Side-chain preferences of a minibinder against the sensor kinase SsrA

The target, from the Sphingobacterium two-component sensor kinase SsrA: MMKDTLRITLVDDDSIFCFLFRKFLEKYHNKNIELSIFPDGYTAAEFFRKNKANKETYPQVLFIDINMPLMNGWELMTSIKEENLFEDQDVSIYIISSSICKSDRYKSNDGHQYIEYLTKPISHQTLFQVLDSVNPEDSPTLTQE

The starting binder, 63 residues long: SMLQQYRDLFVDLVEEVREAEAANEAALGGDPEIRARVRLLRYIYVGLRRAIRQMEEAERAAQ

Co-folded model of the target and the binder:
Amino acid sequence: MMKDTLRITLVDDDSIFCFLFRKFLEKYHNKNIELSIFPDGYTAAEFFRKNKANKETYPQVLFIDINMPLMNGWELMTSIKEENLFEDQDVSIYIISSSICKSDRYKSNDGHQYIEYLTKPISHQTLFQVLDSVNPEDSPTLTQE
Amino acid sequence: SMLQQYRDLFVDLVEEVREAEAANEAALGGDPEIRARVRLLRYIYVGLRRAIRQMEEAERAAQ
């Protein structure tokens, strides 16, 4: 039986967290993982803009750190919404903060982007639960065409 | 526990630092990509050690 492939993107300028995140993913075996890491919101937004026409490059799960220089996580979320960077694709977005943060800004978005909040530090159990929850009834983008 | 997960990753990191430093010595310091990797791994080493100490202090304070 083939394992599903899960496209994951992390946007975070903290090299220490990115190392931990990658190492935790190396221990996740329920699905094949394709991981992309961007060090800031500007670089991530440019990638999403360039690839807007290619739906196979969209992340299925997007982790965004709020506290980044240049273009912070809120600014990236604003760009995603206002420029409709993911169009009608179902993308699960997890906003990461160093403090407990619950905000109404981005709780819902036309029914296509699921948005939730996570607090650092993150355990591998929390990460695996997120990855296990993304599927398959709720994210059929790979079945198009 | 979260602390133990970070400690386990720290063991892996120490091996990666050692391997990157050995590769840098084998290249006689002449490969800029290897040098950059050594610098990055050393930075992560310092930061992760600090994070682990902070978690250990927090556990002691909660006793």

The site combined a largely hydrophobic helical surface of the target (Ser15, Ile16, Phe19, Leu20, Lys23 and Phe24) with the stretch from Pro121 to Gln125. The binder's first helix presented Met2, Gln5, Tyr6, Leu9 and Leu13, along with Glu16, which formed a salt bridge to target Lys23. Its second helix added Tyr43, Ile44, Leu48 and Met55. All structures and binding outcomes here were computed, not measured. Each design carried binder substitutions made on the baseline, meaning the best design up to that point, and was compared with it.

L9A made the modelled interaction much stronger. Binder Leu9 had lain against target Leu20, Lys23 and Phe24, whereas alanine touched only Lys23. Elsewhere, binder Asp12 came against target Lys23 and near Glu26, binder Glu16 reached target Phe19, and binder Met55 left target Pro121. The smaller side chain may have let the first helix settle closer. This design became the baseline.

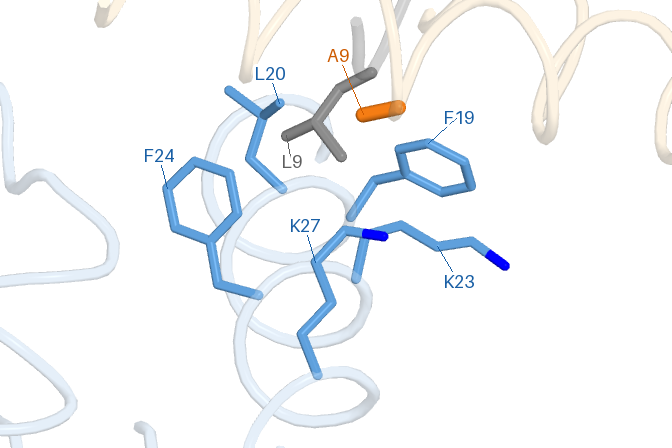
L9A, with the old side chain in gray, the new one in orange, and target Phe19, Leu20, Lys23, Phe24 and Lys27 in blue. The close-ups each come from a single predicted structure, whose polar contacts are dashed; the description keeps to bonds found in a majority of the models.

With D12L, the binder was far less likely to bind, by the model. Its Asp12 had rested on target Lys23, close to the like charge of Glu26. Leucine removed that possible repulsion, yet no reliable binding arrangement emerged. Attraction to the lysine may have mattered more.

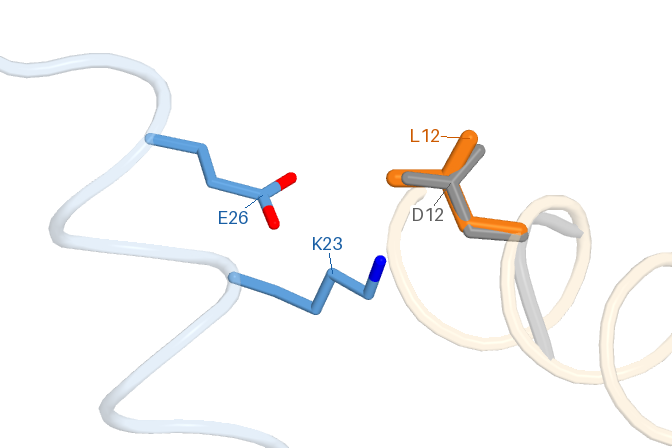
D12L laid onto the baseline pose, with target Lys23 and Glu26.

D12Q/I44L greatly weakened the modelled interaction. Glutamine took away the negative charge beside target Lys23, while leucine reshaped the side chain that had met target Ser15, Ile16 and Phe19. The binder's placement became uncertain, and either change could have been responsible.

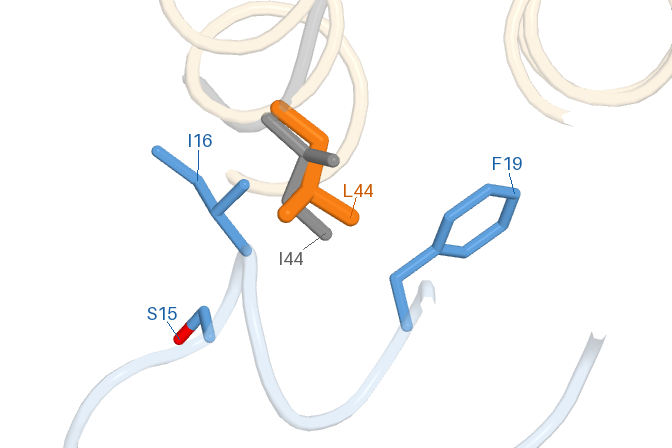
I44L laid onto the baseline pose, with target Ser15, Ile16 and Phe19.

Y43Q/G47L, both in the second helix, left the design much less likely to bind in the prediction. Binder Tyr43 had contacted target Ser15 and Ile16, and binder Gly47 had just grazed that isoleucine. The binder now sat differently, with neither new residue in steady contact. Losing the ring, adding bulk at position 47, or both may have displaced it.

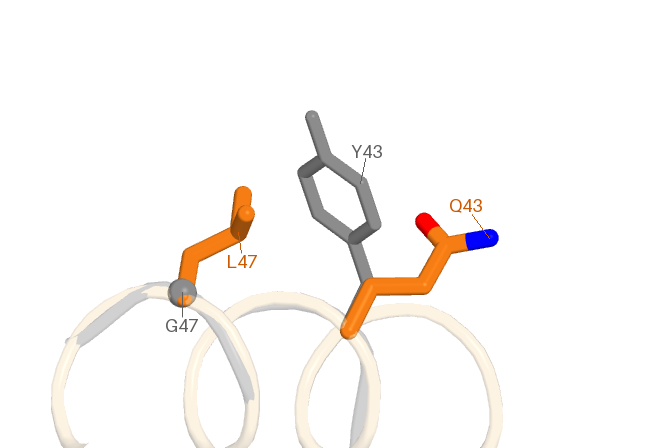
Y43Q/G47L, with the old binder laid onto the new pose and no target residue near enough to draw.

For L13P/L48I, the predicted interaction was far weaker. Binder Leu13 had covered target Phe19, and binder Leu48 had met target Leu20, but the variant had no dependable fit. Proline tends to break helices and isoleucine branches closer to the backbone than leucine, so both were plausible causes.

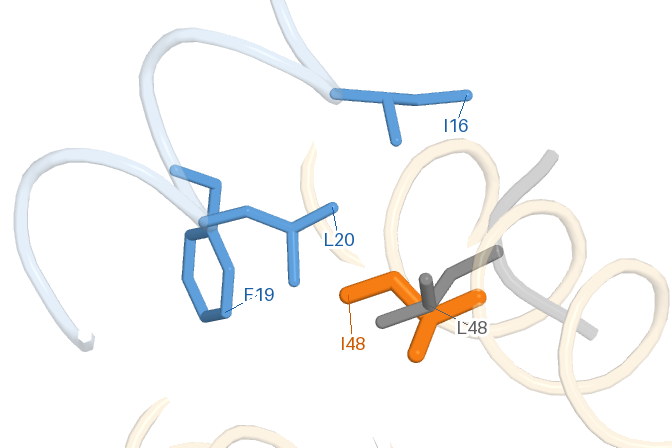
L48I with target Ile16, Phe19 and Leu20.

M2W/G47V sharply lowered the modelled likelihood of binding. Binder Met2 had run along the target loop of Pro121, Ile122 and Ser123, and binder Gly47 lay beside target Ile16. Both substitutions added bulk, so crowding at either spot might explain why the model could not place the binder with confidence.

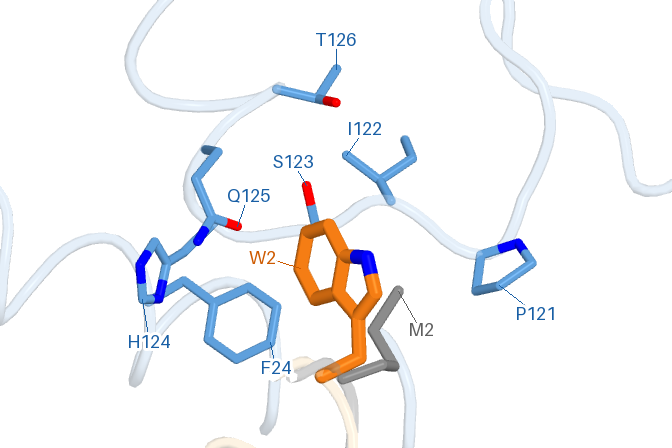
M2W laid onto the baseline pose, with target Phe24 and Pro121 through Thr126.

The Y6L/I44L design had a much weaker computed interaction. It exchanged the binder's aromatic ring on target Leu20 for a smaller aliphatic group and altered the branching against target Ser15, Ile16 and Phe19. No convincing complex resulted, which suggested that hydrophobicity alone was not enough for at least one of these positions.

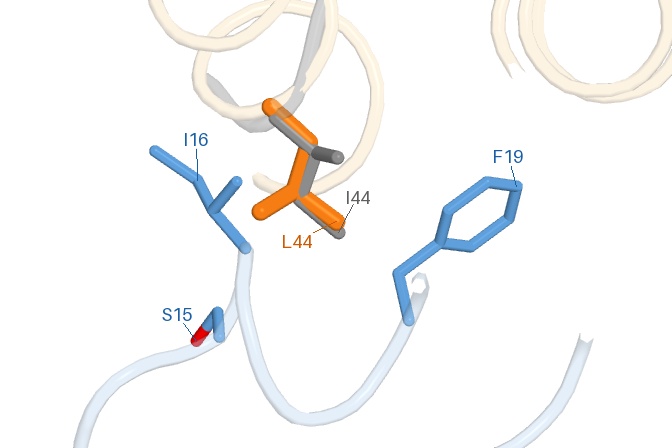
I44L superposed on the baseline pose beside target Ser15, Ile16 and Phe19.

Y6M alone made binding far less likely, by the model, and left the binder's position unresolved. Methionine could in principle cover target Leu20, as binder Tyr6 had, but it is flexible and lacks both ring and hydroxyl. The rigid, flat face of tyrosine probably suited this patch better.

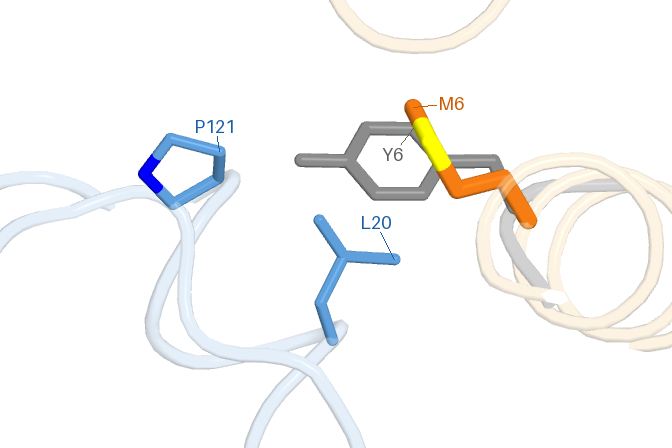
Y6M laid onto the baseline pose, with target Leu20 and Pro121.

When M2W was made by itself, the modelled interaction became much weaker. The binder again lacked a trustworthy placement, so this did not require G47V. A broad indole ring was probably too large for the space that methionine had occupied along target Pro121, Ile122 and Ser123.

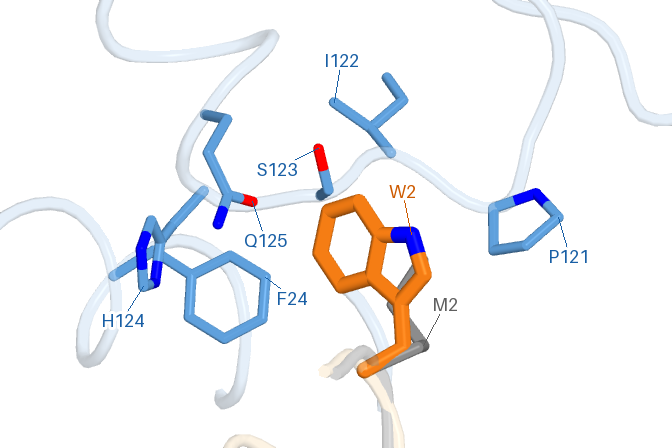
M2W superposed on the baseline pose, with target Phe24 and Pro121 through Gln125.

Q5L/Y6D gave a design far less likely to bind, according to the model. Binder Gln5 had contacted target Phe24 and His124, with hydrogen bonds to the His124 backbone and to Gln125. A leucine side chain cannot make those bonds, and aspartate put a charge where tyrosine had covered target Leu20. Either could account for the loss of a defined complex.

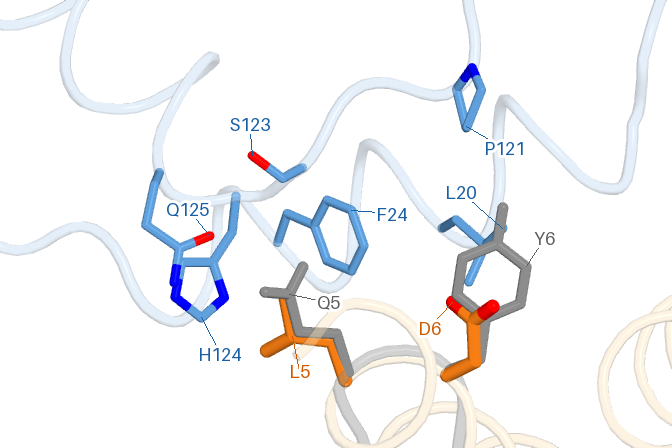
Q5L/Y6D laid onto the baseline pose, with target residues including Leu20, Phe24, His124 and Gln125.

With M2L/Y6M, the predicted interaction weakened greatly. The changes fell on binder residues facing the target's Pro121 loop and Leu20, and no clear docking remained. Since Y6M had done the same alone, this design said little about leucine at position 2.

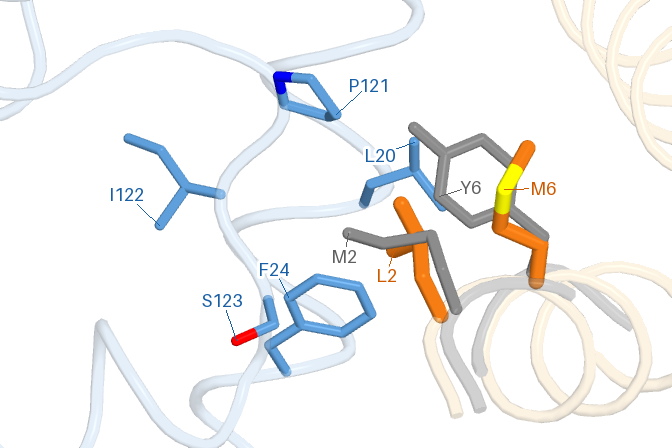
M2L/Y6M laid onto the baseline pose, with target Leu20, Phe24 and Pro121 through Ser123.

G47F made the binder much less likely to bind in the model, with no settled orientation. Its Gly47 had only brushed target Ile16, but that light contact need not have meant spare room. A phenyl ring probably held the second helix away from the surface.

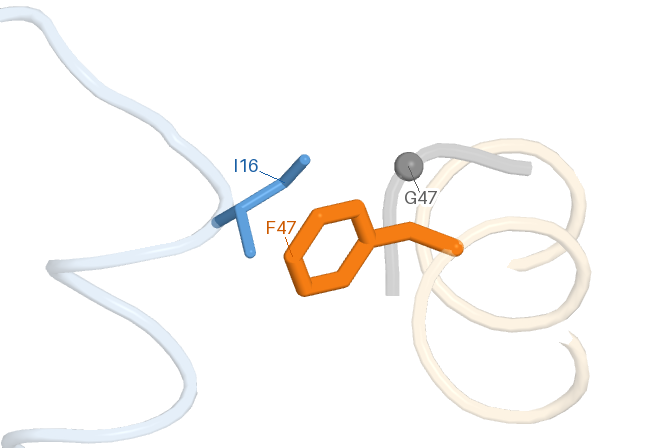
G47F beside target Ile16.

After Y43H, the modelled interaction was far weaker and the arrangement uncertain. Histidine kept a ring where binder Tyr43 had met target Ser15 and Ile16, but a smaller and more polar one. It may have covered the isoleucine less well.

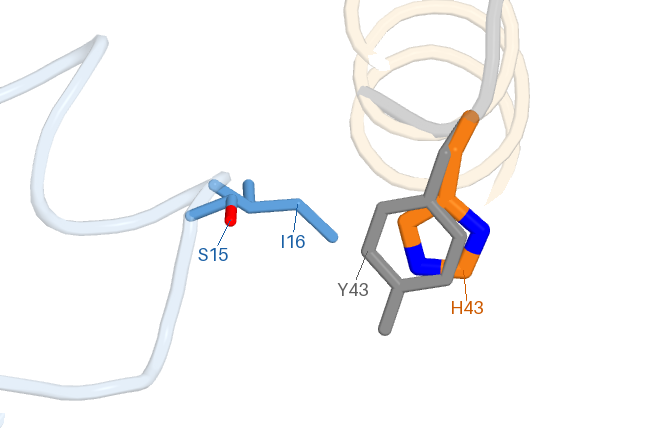
Y43H laid onto the baseline pose, with target Ser15 and Ile16.

I44L on its own steeply reduced the predicted chance of binding. Leucine matches isoleucine in size, yet the fit against target Ser15, Ile16 and Phe19 was no longer reliably found, pointing to a need for a particular shape. This substitution could have sufficed to weaken both earlier pairs containing it, though that did not clear its partners.

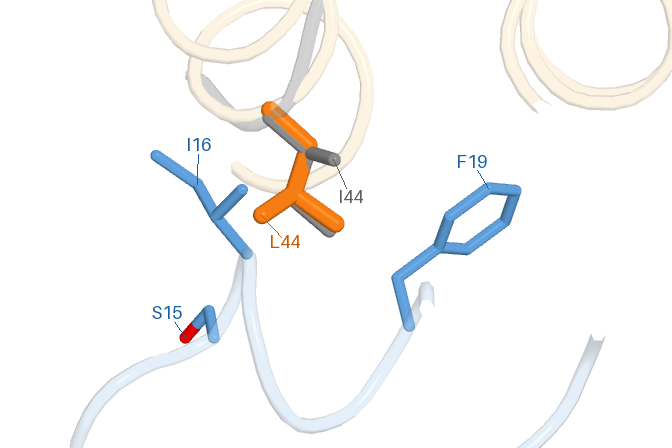
I44L overlaid on the baseline pose, next to target Ser15, Ile16 and Phe19.

M2L/A51Q strengthened the modelled interaction. Binder Leu2 kept the contacts with target Pro121 and Ser123 but lost Ile122. Binder Gln51 lightly touched target Ile16, where alanine had made no steady contact. These small shifts did not explain the gain, and neither substitution was tried alone. Both joined L9A in the new baseline.

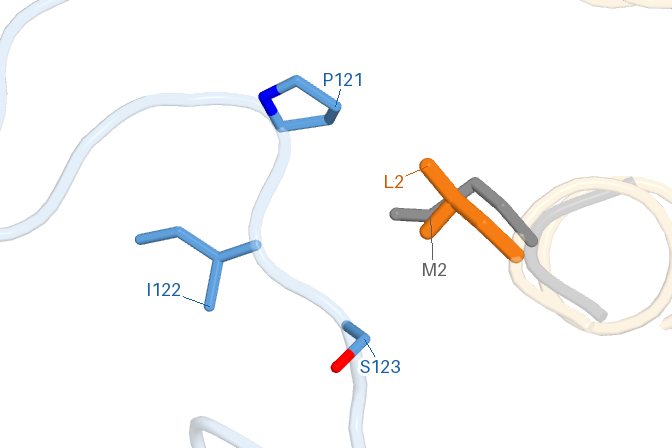
M2L with target Pro121, Ile122 and Ser123.

I44Y/Q51Y was far less likely to bind than that baseline, by the model, and could not be placed reliably. Tyrosine may have overfilled the space binder Ile44 held against target Ser15, Ile16 and Phe19. The other new ring, also near target Ile16, could have contributed.

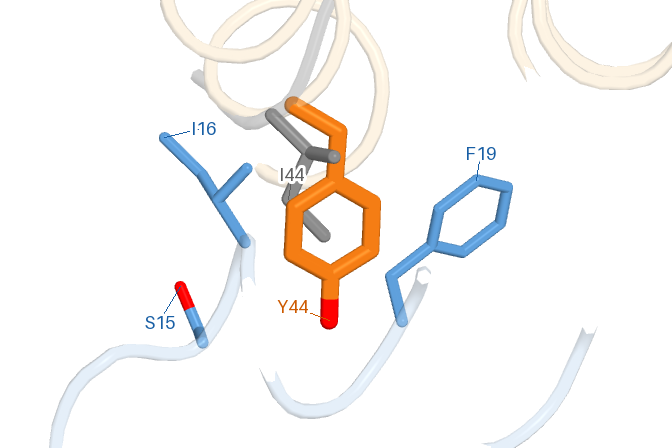
I44Y with target Ser15, Ile16 and Phe19.

I34V left the modelled interaction about the same. Neither isoleucine nor valine at this position in the binder's second helix made lasting contact with the target, which fitted the neutral result. The substitution was not carried forward.

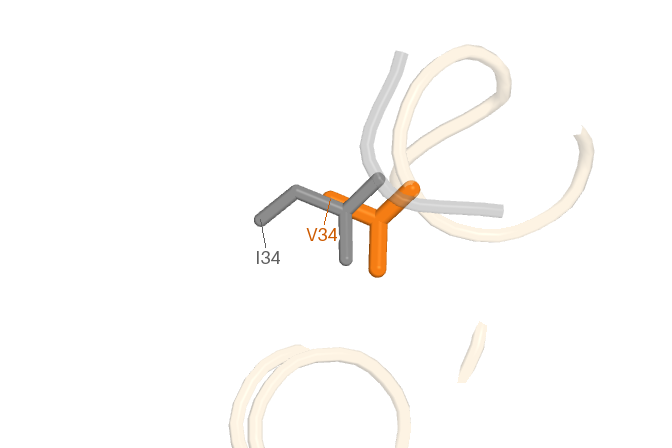
I34V, with no target residue close enough to draw.

Q5N/I44A produced a much weaker predicted interaction, without a well-defined complex. Asparagine kept the amide but may have been too short to bond with target His124 and Gln125. Alanine removed most of the side chain that had met target Ser15, Ile16 and Phe19. Their effects could not be separated.

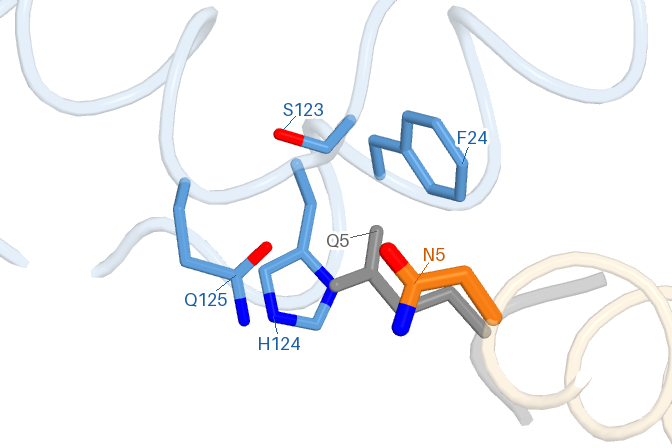
Q5N with target Phe24, Ser123, His124 and Gln125.

L13K made binding much less likely in the model and left the docking in doubt. Binder Leu13 had given target Phe19 a nonpolar partner. Lysine probably brought a charge into that hydrophobic contact, and may also have been repelled by target Lys23.

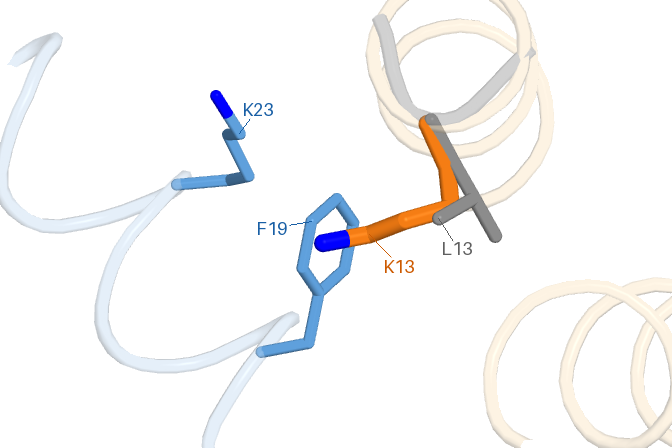
L13K laid onto the baseline pose, with target Phe19 and Lys23.

The best design overall was M2L/L9A/A51Q, with a confidently predicted interface and a far stronger modelled interaction than the start.

Its sequence: SLLQQYRDAFVDLVEEVREAEAANEAALGGDPEIRARVRLLRYIYVGLRRQIRQMEEAERAAQ

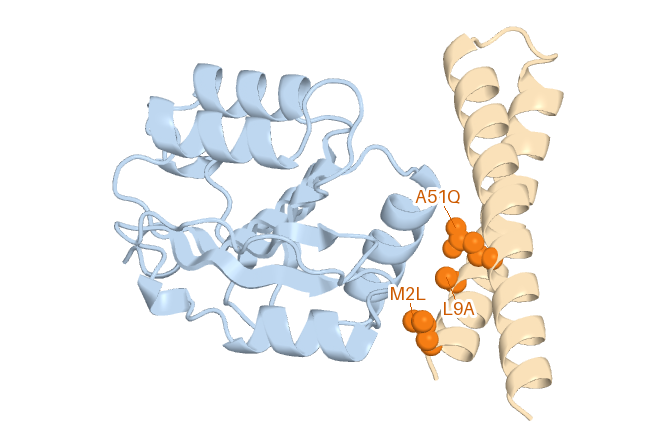
The whole final complex, with the target in pale blue, the binder in pale orange and side chains that differ from the start as orange spheres.

The predictions favored closely fitted nonpolar side chains over the target's helical patch: binder Tyr6 on target Leu20 and Phe24, binder Leu13 on target Phe19, binder Ile44 on target Ser15, Ile16 and Phe19, and binder Leu48 on target Ile16 and Leu20. Around them, binder Gln5 hydrogen-bonded to the target's His124 backbone and Gln125, while the binder's acidic Asp12 and Glu16 flanked target Lys23. The roles of binder Gln5, Glu16 and Leu48 rested mainly on contacts, since none was changed alone. The model also preferred small residues at binder positions 9 and 47, leucine at 2 together with glutamine at 51, and tyrosine at 43, although that ring made no steady contact in the final complex.

By the same predictions, the things to avoid in the binder were large rings at positions 2 and 47, leucine at 9 or 12, and lysine at 13. Even the mild-looking Y6M, Y43H and I44L were strongly disfavored, suggesting that this surface needed the particular shape of a side chain as well as its general chemistry.